# A nanobody against the corrinoid protein MtbC1

A tyrosine on a helix near the C-terminus is the landmark of this site on MtbC1, a methanogenic corrinoid protein from Paucidesulfovibrio. The binder was a 113-residue nanobody. All structures and binding effects described here were computed, and none was measured.

Target sequence: MEGSAVRMSEASFTDIRLEGLAETYFQLLMAGERLRASERILRAVHDDGMSVRDVYLNVFQPVLYEVGRLWQANVISVATEHYCTAATQLIMSQLFPNIASAPKIGKSMVGCCVGGELHELGMRMVCDFFEMEGWHTYYLGANSPDQAVVEALEQREAVLLGISVSLTSNVHLVRRLVRCVRDSQVGASVQVMVGGLPFLLNPGLVEQVGADASARNAEEAVAAAYRLLESPK

Starting nanobody: QVQLQESGGGLVQAGGSLRLSCAASGNIFSQGAMGWYRQAPGKEREFVAAITLQGSTDYADSVKGRFTISRDNAKNTVYLQMNSLKPEDTAVYYCASFSYNYWGQGTQVTVSS

Predicted complex (target, then binder):
């Protein structure tokens, strides 16, 4: 009871600060002020004690969602959308020392997107959430051949493969990649998790592509990974 | 030394509630995800719930909506609140550390009809 009241008060202050930061970040990106946007985010994390998790969930994601909406509504150009996405990816890289500070747990995952899709930021965020949990992550980007993914799984001794897809027309590429993994020497030992809009709209696709689970967001992906990786008996 | 100590098990009627606790050595608790598993007689140990270092949770389908995992970092304790218990929930419940692959000794939960 008392903890709930205190937590609600603290969450209210945190929510206000995060909403203010998100608005400032959005305005700085719209003004093309990448260096100031970076400085503002780094101050929030390093000086103001905001977690990288809160910045990802309450600043980067909402701002980039709004940028995408404005682009689809023809309020801003594709060049502006790309600038905002690229600036955010750069700032995520600047936060990596904060992300990777968690004690390591001896587990590795590989992350990739299929279909040459330009929206790699979601999978980068997923990998960073795994890093905050002490996993080693190996992000391969959007255009890695299926065999290169298998090689990375082998070389990194990964126990998990995360695959993101944005377009339903590209789901067959997920199925092809999963088949390639299952046919390889690592296929029996690697758990496969999928994500992206097609799986939200049609959960039955998860089984159809041969994946072990799906996740709607980065937090869900990390939690579900522990369910998939049952401890030795 | 690393130790996990479960408590809070017991006998309860179907539809009842129990809260399990798991006290962990301090460094174990702060270093990673924690979880609960259970093992019924004659069955394999199965996943029940996990909570990540960052506080995200996941559950086995059989307990979703009825069980809630939580953690209290100040007390180095993870909890499992079990509501709407069914006879099928009867098992020894084990606390687990995913970082150290350690198990507690377990606590018995018995749900009578």
């Amino acid at each position: 009871m008392e903890g709930s009241a205190v937590r609600m008060s603290e969450a209210s202050f945190t929510d206000i600060r995060l909403e203010g930061l998100a608005e400032t970040y959005f305005q700085l990106l719209m003004a093309g002020e990448r260096l100031r946007a970076s400085e503002r985010i780094l101050r929030a994390v390093h000086d103001d004690g905001m977690s990288v998790r809160d910045v990802y969930l309450n600043v980067f994601q909402p701002v980039l969602y709004e940028v995408g909406r404005l682009w689809q509504a023809n309020v801003i150009s594709v060049a502006t959308e790309h600038y905002c996405t690229a600036a955010t990816q750069l700032i995520m890289s600047q936060l990596f020392p904060n992300i990777a500070s968690a004690p390591k747990i001896g587990k590795s995952m590989v992350g990739c997107c299929v279909g040459g899709e330009l929206h790699e930021l979601g999978m980068r965020m997923v990998c960073d959430f795994f890093e905050m949990e002490g996993w080693h992550t190996y992000y391969l980007g959007a255009n890695s051949p299926d065999q290169a993914v298998v090689e990375a799984l082998e070389q990194r001794e990964a126990v998990l493969l995360g695959i993101s897809v944005s377009l339903t027309s590209n789901v067959h590429l997920v199925r092809r990649l999963v088949r390639c993994v299952r046919d390889s020497q690592v296929g029996a030992s690697v758990q496969v998790m999928v994500g992206g809009l097609p799986f939200l709209l049609n959960p039955g696709l998860v089984e159809q592509v041969g994946a072990d689970a799906s996740a709607r967001n980065a937090e869900e992906a990390v939690a579900a990974a522990y369910r998939l990786l049952e401890s030795p008996k | 030394q690393v130790q996990l100590q479960e408590s809070g098990g017991g006998l309860v009627q179907a539809g009842g509630s129990l809260r399990l606790s798991c006290a962990a050595s301090g460094n174990i608790f702060s270093q990673g995800a924690m979880g609960w598993y259970r093992q019924a007689p004659g069955k394999e140990r199965e996943f029940v719930a996990a909570i990540t270092l960052q506080g995200s949770t996941d559950y086995a389908d059989s307990v979703k909506g009825r069980f809630t995992i939580s953690r209290d970092n100040a007390k180095n304790t993870v909890y499992l609140q079990m509501n709407s218990l069914k006879p099928e929930d009867t098992a020894v419940y084990y606390c687990a550390s995913f970082s150290y692959n350690y198990w507690g000794q377990g606590t018995q939960v018995t749900v009578s009809s």

Residues are numbered sequentially along each chain, with no antibody scheme applied. In the starting model, the binder's Ala33, Thr52 and Phe98 gathered around that tyrosine, the target's Tyr226. Next door, target Arg227 met binder Phe47 and Asp58, while the tip of CDR2 reached target Arg53, Met132 and Glu133. Each design was built on the best one so far, called the reference, and compared with it.

## The CDR2 loop

Ser56Glu, in CDR2, was expected to weaken the complex greatly. The binder's serine had rested against target Glu219 and hydrogen-bonded to it, whereas the glutamate design could not be placed reliably on the target. Putting a longer, negatively charged side chain beside another carboxylate probably caused repulsion. The starting design remained the reference.

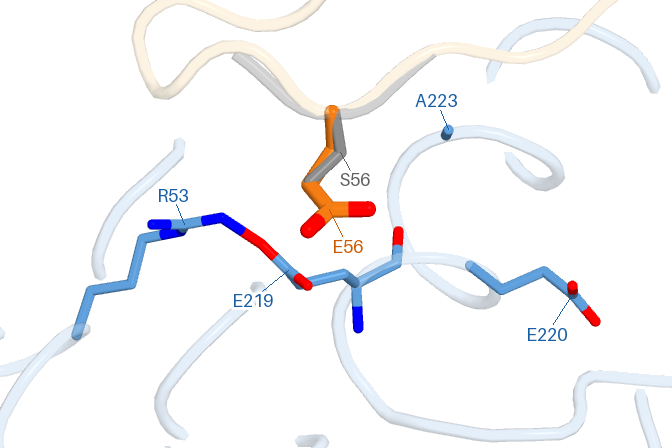
Ser56Glu laid onto the earlier pose near target Arg53, Glu219, Glu220 and Ala223, with the old side chain gray, the new one orange and target residues blue. In every panel, a dashed line is a polar contact in that particular model; a bond that most other predictions lack is treated as absent in the text.

The binder with Gln54Gly was a stronger predicted hit than the reference. The glutamine had lain against target Arg53 and Met132, with a backbone hydrogen bond to Glu133. Glycine gave up the side-chain contacts but kept that bond and added a backbone bond to target Arg53. Binder Ser56 also bonded to this arginine, while Thr52 lost contact with Glu133. Glycine's small size and flexibility may have let the loop settle more comfortably. This design became the reference.

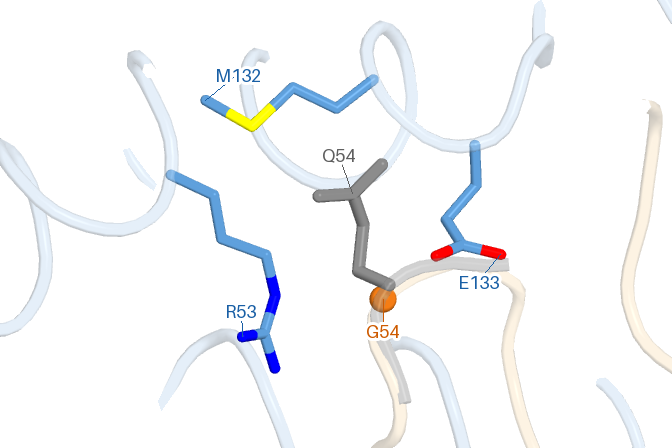
Gln54Gly beside target Arg53, Met132 and Glu133.

The predicted binding call for Gly54Ala + Tyr59Phe, both in CDR2, was essentially no change. Alanine kept the backbone bond to target Glu133 and touched Arg53, although the hydrogen bonds from binder positions 54 and 56 to that arginine disappeared. Position 59 only grazed target Arg227, with or without its hydroxyl. A methyl group at 54 therefore seemed tolerable, at least in this pairing. Neither substitution was kept.

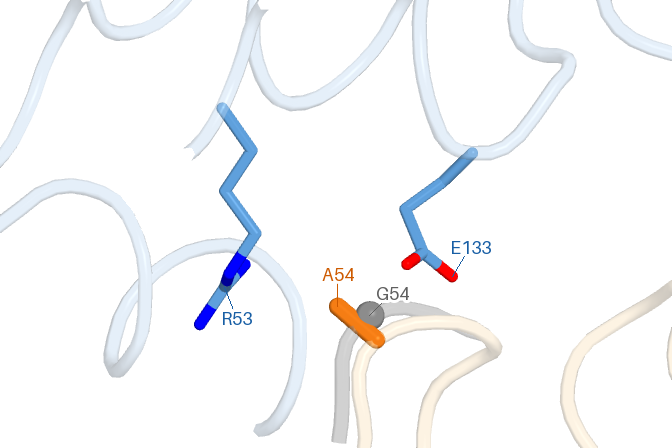
Gly54Ala beside target Arg53 and Glu133.

For binding to the target, Thr52Leu was computed to be severely detrimental. The binder's threonine had nestled against Val222, Ala223 and Tyr226 on the target helix, and with leucine no dependable arrangement of the complex emerged. Such a hydrophobic patch might seem to invite leucine, but the space was probably too tight for a larger side chain. Threonine stayed.

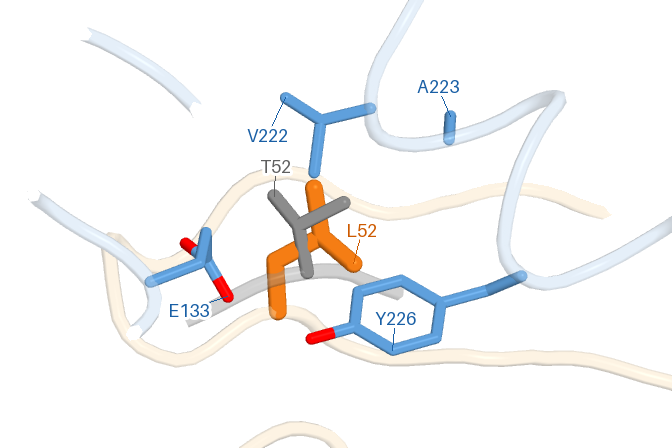
Thr52Leu among target Glu133, Val222, Ala223 and Tyr226.

Once Leu53Pro was in the sequence, predicted affinity was about the same. The binder's leucine had made a backbone hydrogen bond to target Glu133. Proline, which has no amide hydrogen to donate, leaned on target Arg53 instead, and the pose shifted. Binder Gln31 and Ala33 gained backbone bonds to target Arg53 and Glu133, respectively, and Phe47 reached Tyr226. Meanwhile, binder Thr52 left Tyr226, Gly54 lost its bond to Glu133, and Ser56 lost its bond to Arg53. These changes apparently balanced out, and the reference stood.

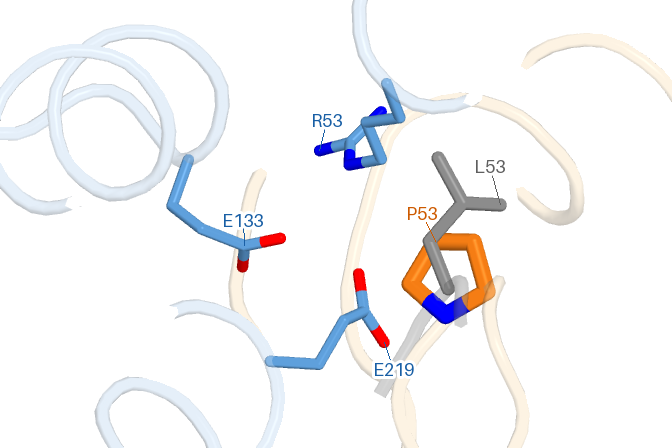
Leu53Pro near target Arg53, Glu133 and Glu219, with the old binder laid onto the new pose.

## The helix face and the C-terminal tail

Per the model, Thr57Ser + Ser99Ala probably enhanced recognition of the target. In CDR2, position 57 only brushed target Ala223 before and after. In CDR3, Ser99 had pressed against target Ile105, which alanine scarcely reached. Elsewhere, binder Asp58 picked up a contact with target Ala224, and Asn101 lost a hydrogen bond to the backbone of target Lys233. These contacts did not clearly explain the gain, and neither substitution could be credited alone. Both passed into the new reference.

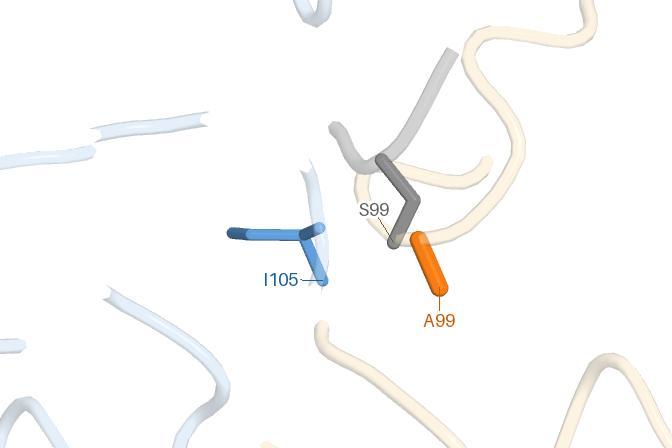
Ser99Ala beside target Ile105.

Thr52Ile, back in CDR2, was expected to weaken the complex. Isoleucine kept the contacts that threonine made in this reference, with target Glu133, Val222, Ala223 and Tyr226, and added Glu219. Binder Leu53 also came to rest on Glu133, and Ser56 hydrogen-bonded to Glu219. A longer set of contacts thus did not mean a better predicted fit. As with leucine, extra bulk or the missing hydroxyl may have been responsible, though the penalty was milder for isoleucine, which shares threonine's branching. The substitution was dropped.

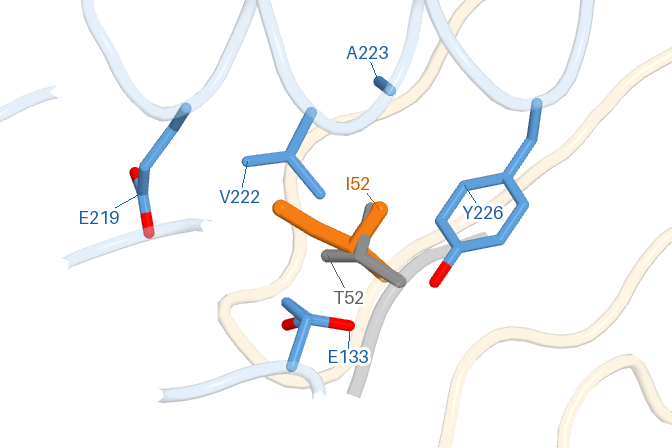
Thr52Ile among target Glu133, Glu219, Val222, Ala223 and Tyr226.

With Phe29Leu + Asn101Ser, the binder was a stronger predicted hit than the reference. Position 29, in CDR1, had no consistent contact with the target in either form. In CDR3, Asn101 had lain against target Pro232, whereas serine hydrogen-bonded to that proline's backbone and touched Lys233. A short hydroxyl side chain plausibly suited the exposed backbone of the tail, but an indirect contribution from Leu29 could not be excluded. Both substitutions were carried forward.

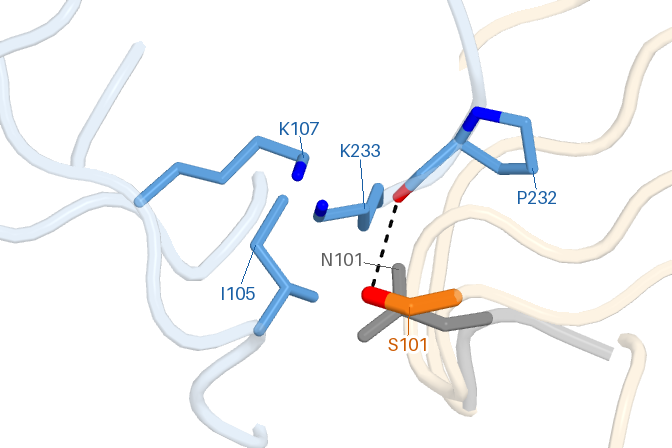
Asn101Ser with target Ile105, Lys107, Pro232 and Lys233.

## Around the target's Arg227 and Tyr226

The predicted binding call for Asp58Gln, in CDR2, was a large loss. The binder's aspartate had sat against target Ala223, Ala224 and Arg227, forming a salt bridge with the arginine. Glutamine, longer and uncharged, left the model unable to settle on a binding geometry. Losing a well-placed ion pair was a likely cause, and the reference was retained.

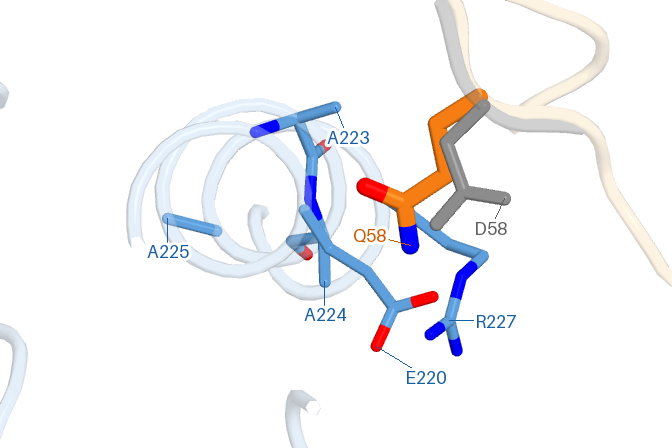
Asp58Gln laid onto the earlier pose near target Glu220, Ala223, Ala224 and Arg227.

For predicted binding, Ala50Asp + Phe98Asn was detrimental. Ala50 in CDR2 had been just within reach of target Tyr226, and Phe98 in CDR3 had rested on Tyr226 and Pro232. The altered binder adopted a different pose. Its Asp50 touched target Arg176 and formed a salt bridge with Arg179, while its Asn98 met target Pro145 and Arg176 and bonded to the backbone of Asp146. Polar groups may have been ill suited to the original ring-lined surface, although their separate effects were unknown. The pair was discarded.

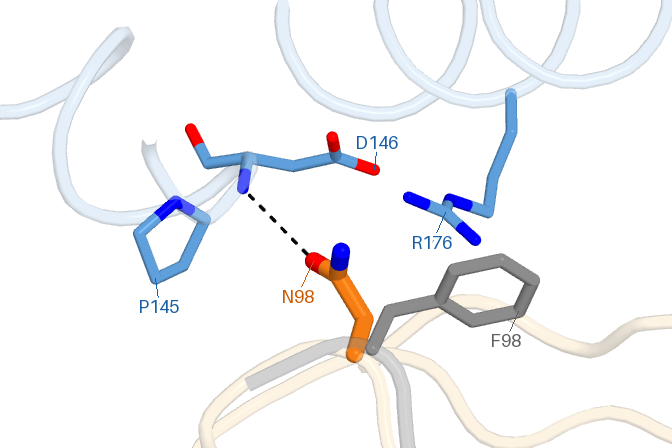
Phe98Asn near target Pro145, Asp146 and Arg176, with the old binder laid onto the new pose.

Once Asp58Leu + Tyr59Trp was in CDR2, modelled affinity was much lower. The salt bridge to target Arg227 was gone and the binder sat differently, with Leu58 against target Lys107, Tyr226 and Leu229. Position 59, formerly at the fringe of Arg227, now placed tryptophan against target Glu230. The result agreed with a need for aspartate at 58, but the bulky tryptophan could also have contributed. Neither was adopted.

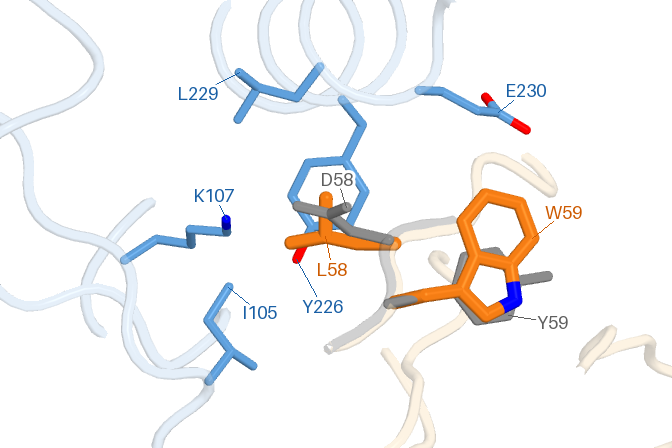
Asp58Leu + Tyr59Trp near target Lys107, Tyr226, Leu229 and Glu230, with the old binder laid onto the new pose.

Per the model, Phe98Met probably impaired recognition of the target. Methionine touched the same target residues as phenylalanine, Tyr226 and Pro232. A flat, rigid ring presumably fitted against those two rings better than a flexible chain did, so being hydrophobic was not enough. Phenylalanine remained.

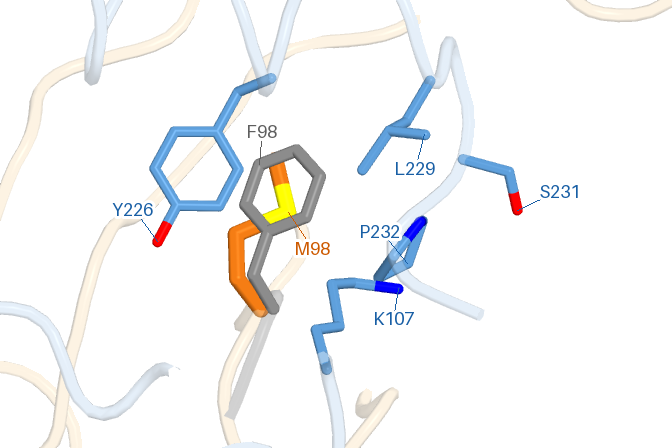
Phe98Met with target Lys107, Tyr226, Leu229, Ser231 and Pro232.

Gln31Glu + Phe98Tyr was expected to weaken the complex substantially. In CDR1, glutamate touched target Pro103 just as glutamine had. Tyrosine at 98 kept target Tyr226 and Pro232 and also reached Leu229. The contacts offered no obvious explanation: crowding of the new hydroxyl, the added charge at 31, or both might have been costly. The reference was unchanged.

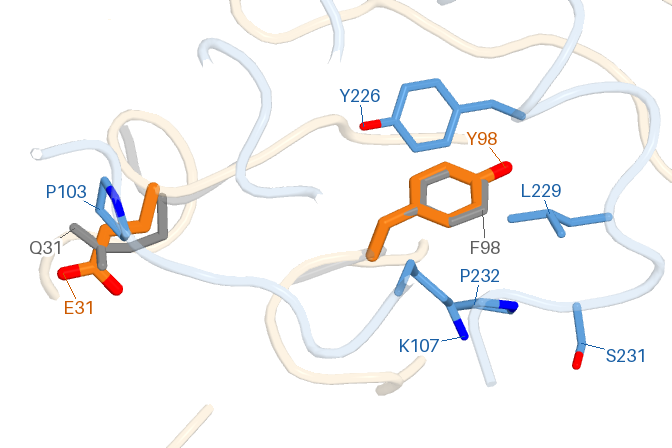
Gln31Glu + Phe98Tyr with target Pro103, Tyr226, Leu229 and Pro232.

## The edge by the target's Pro103 and Glu133

The binder carrying Ser30Ile + Gly54Leu was a far weaker predicted hit than the reference. In CDR1, Ser30 had skimmed target Pro103, and isoleucine made no lasting contact. Leu54 kept the backbone bond to target Glu133 and lay against Arg53 and Met132, much as the original glutamine had. This fitted a preference for a small residue at 54, though Ile30 may have shared the blame. Both were left behind.

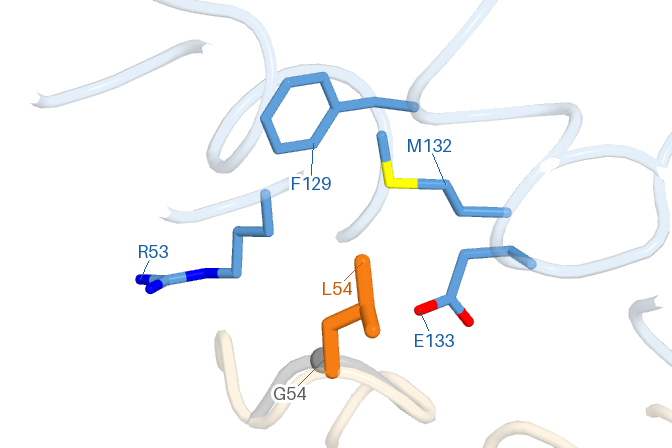
Gly54Leu beside target Arg53, Phe129, Met132 and Glu133.

## Between the helix and the tail

The computed binding call for Asp58Glu + Phe98Val was a heavy loss. The binder could no longer be positioned with confidence, so neither the salt bridge to target Arg227 nor the contacts with Tyr226 and Pro232 could be assumed to survive. Glutamate kept the charge but lengthened its reach, and valine removed the ring. Either could have disturbed the fit, and neither was kept.

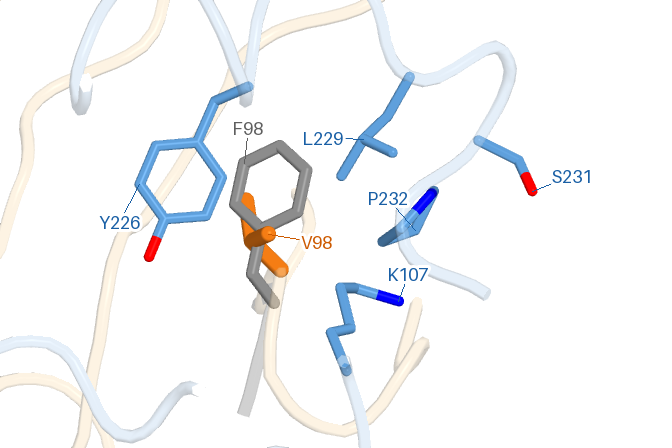
Phe98Val laid onto the earlier pose near target Tyr226, Leu229, Ser231 and Pro232.

## What this target wants

The best design overall combined Phe29Leu + Gln54Gly + Thr57Ser + Ser99Ala + Asn101Ser. It was predicted to bind far better than the starting nanobody, and its interface was modelled with confidence.

Final nanobody: QVQLQESGGGLVQAGGSLRLSCAASGNILSQGAMGWYRQAPGKEREFVAAITLGGSSDYADSVKGRFTISRDNAKNTVYLQMNSLKPEDTAVYYCASFAYSYWGQGTQVTVSS

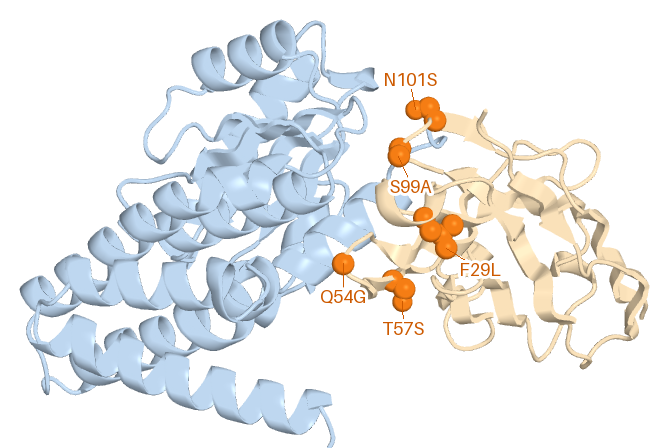
The whole final complex, with the target pale blue, the binder pale orange and the side chains that differ from the start as orange spheres.

Along the target helix, the predictions favored three binder residues: a short, acidic Asp58 paired with Arg227, a compact Thr52 against Val222, Ala223 and Tyr226, and the plain aromatic ring of Phe98 against Tyr226 and Pro232. Binder Ala33 and Phe47 completed this face, and framework Tyr37 and Trp103 held the target's tail, though none of these four was varied.

At the edges, the predictions favored small side chains. Glycine at binder position 54, or perhaps alanine, suited a loop that met target Glu133 through its backbone. Ser56 fitted beside target Glu219, and Ser101 bonded to the tail. Leu29, Ser57 and Ala99 belonged to favorable pairs, but their individual value was unresolved.

The predictions argued against an acid facing target Glu219, larger hydrophobic residues at binder position 52 and probably 54, and the tested replacements for Asp58 and Phe98. On this surface, a close match of size and charge appeared to matter more than touching additional residues.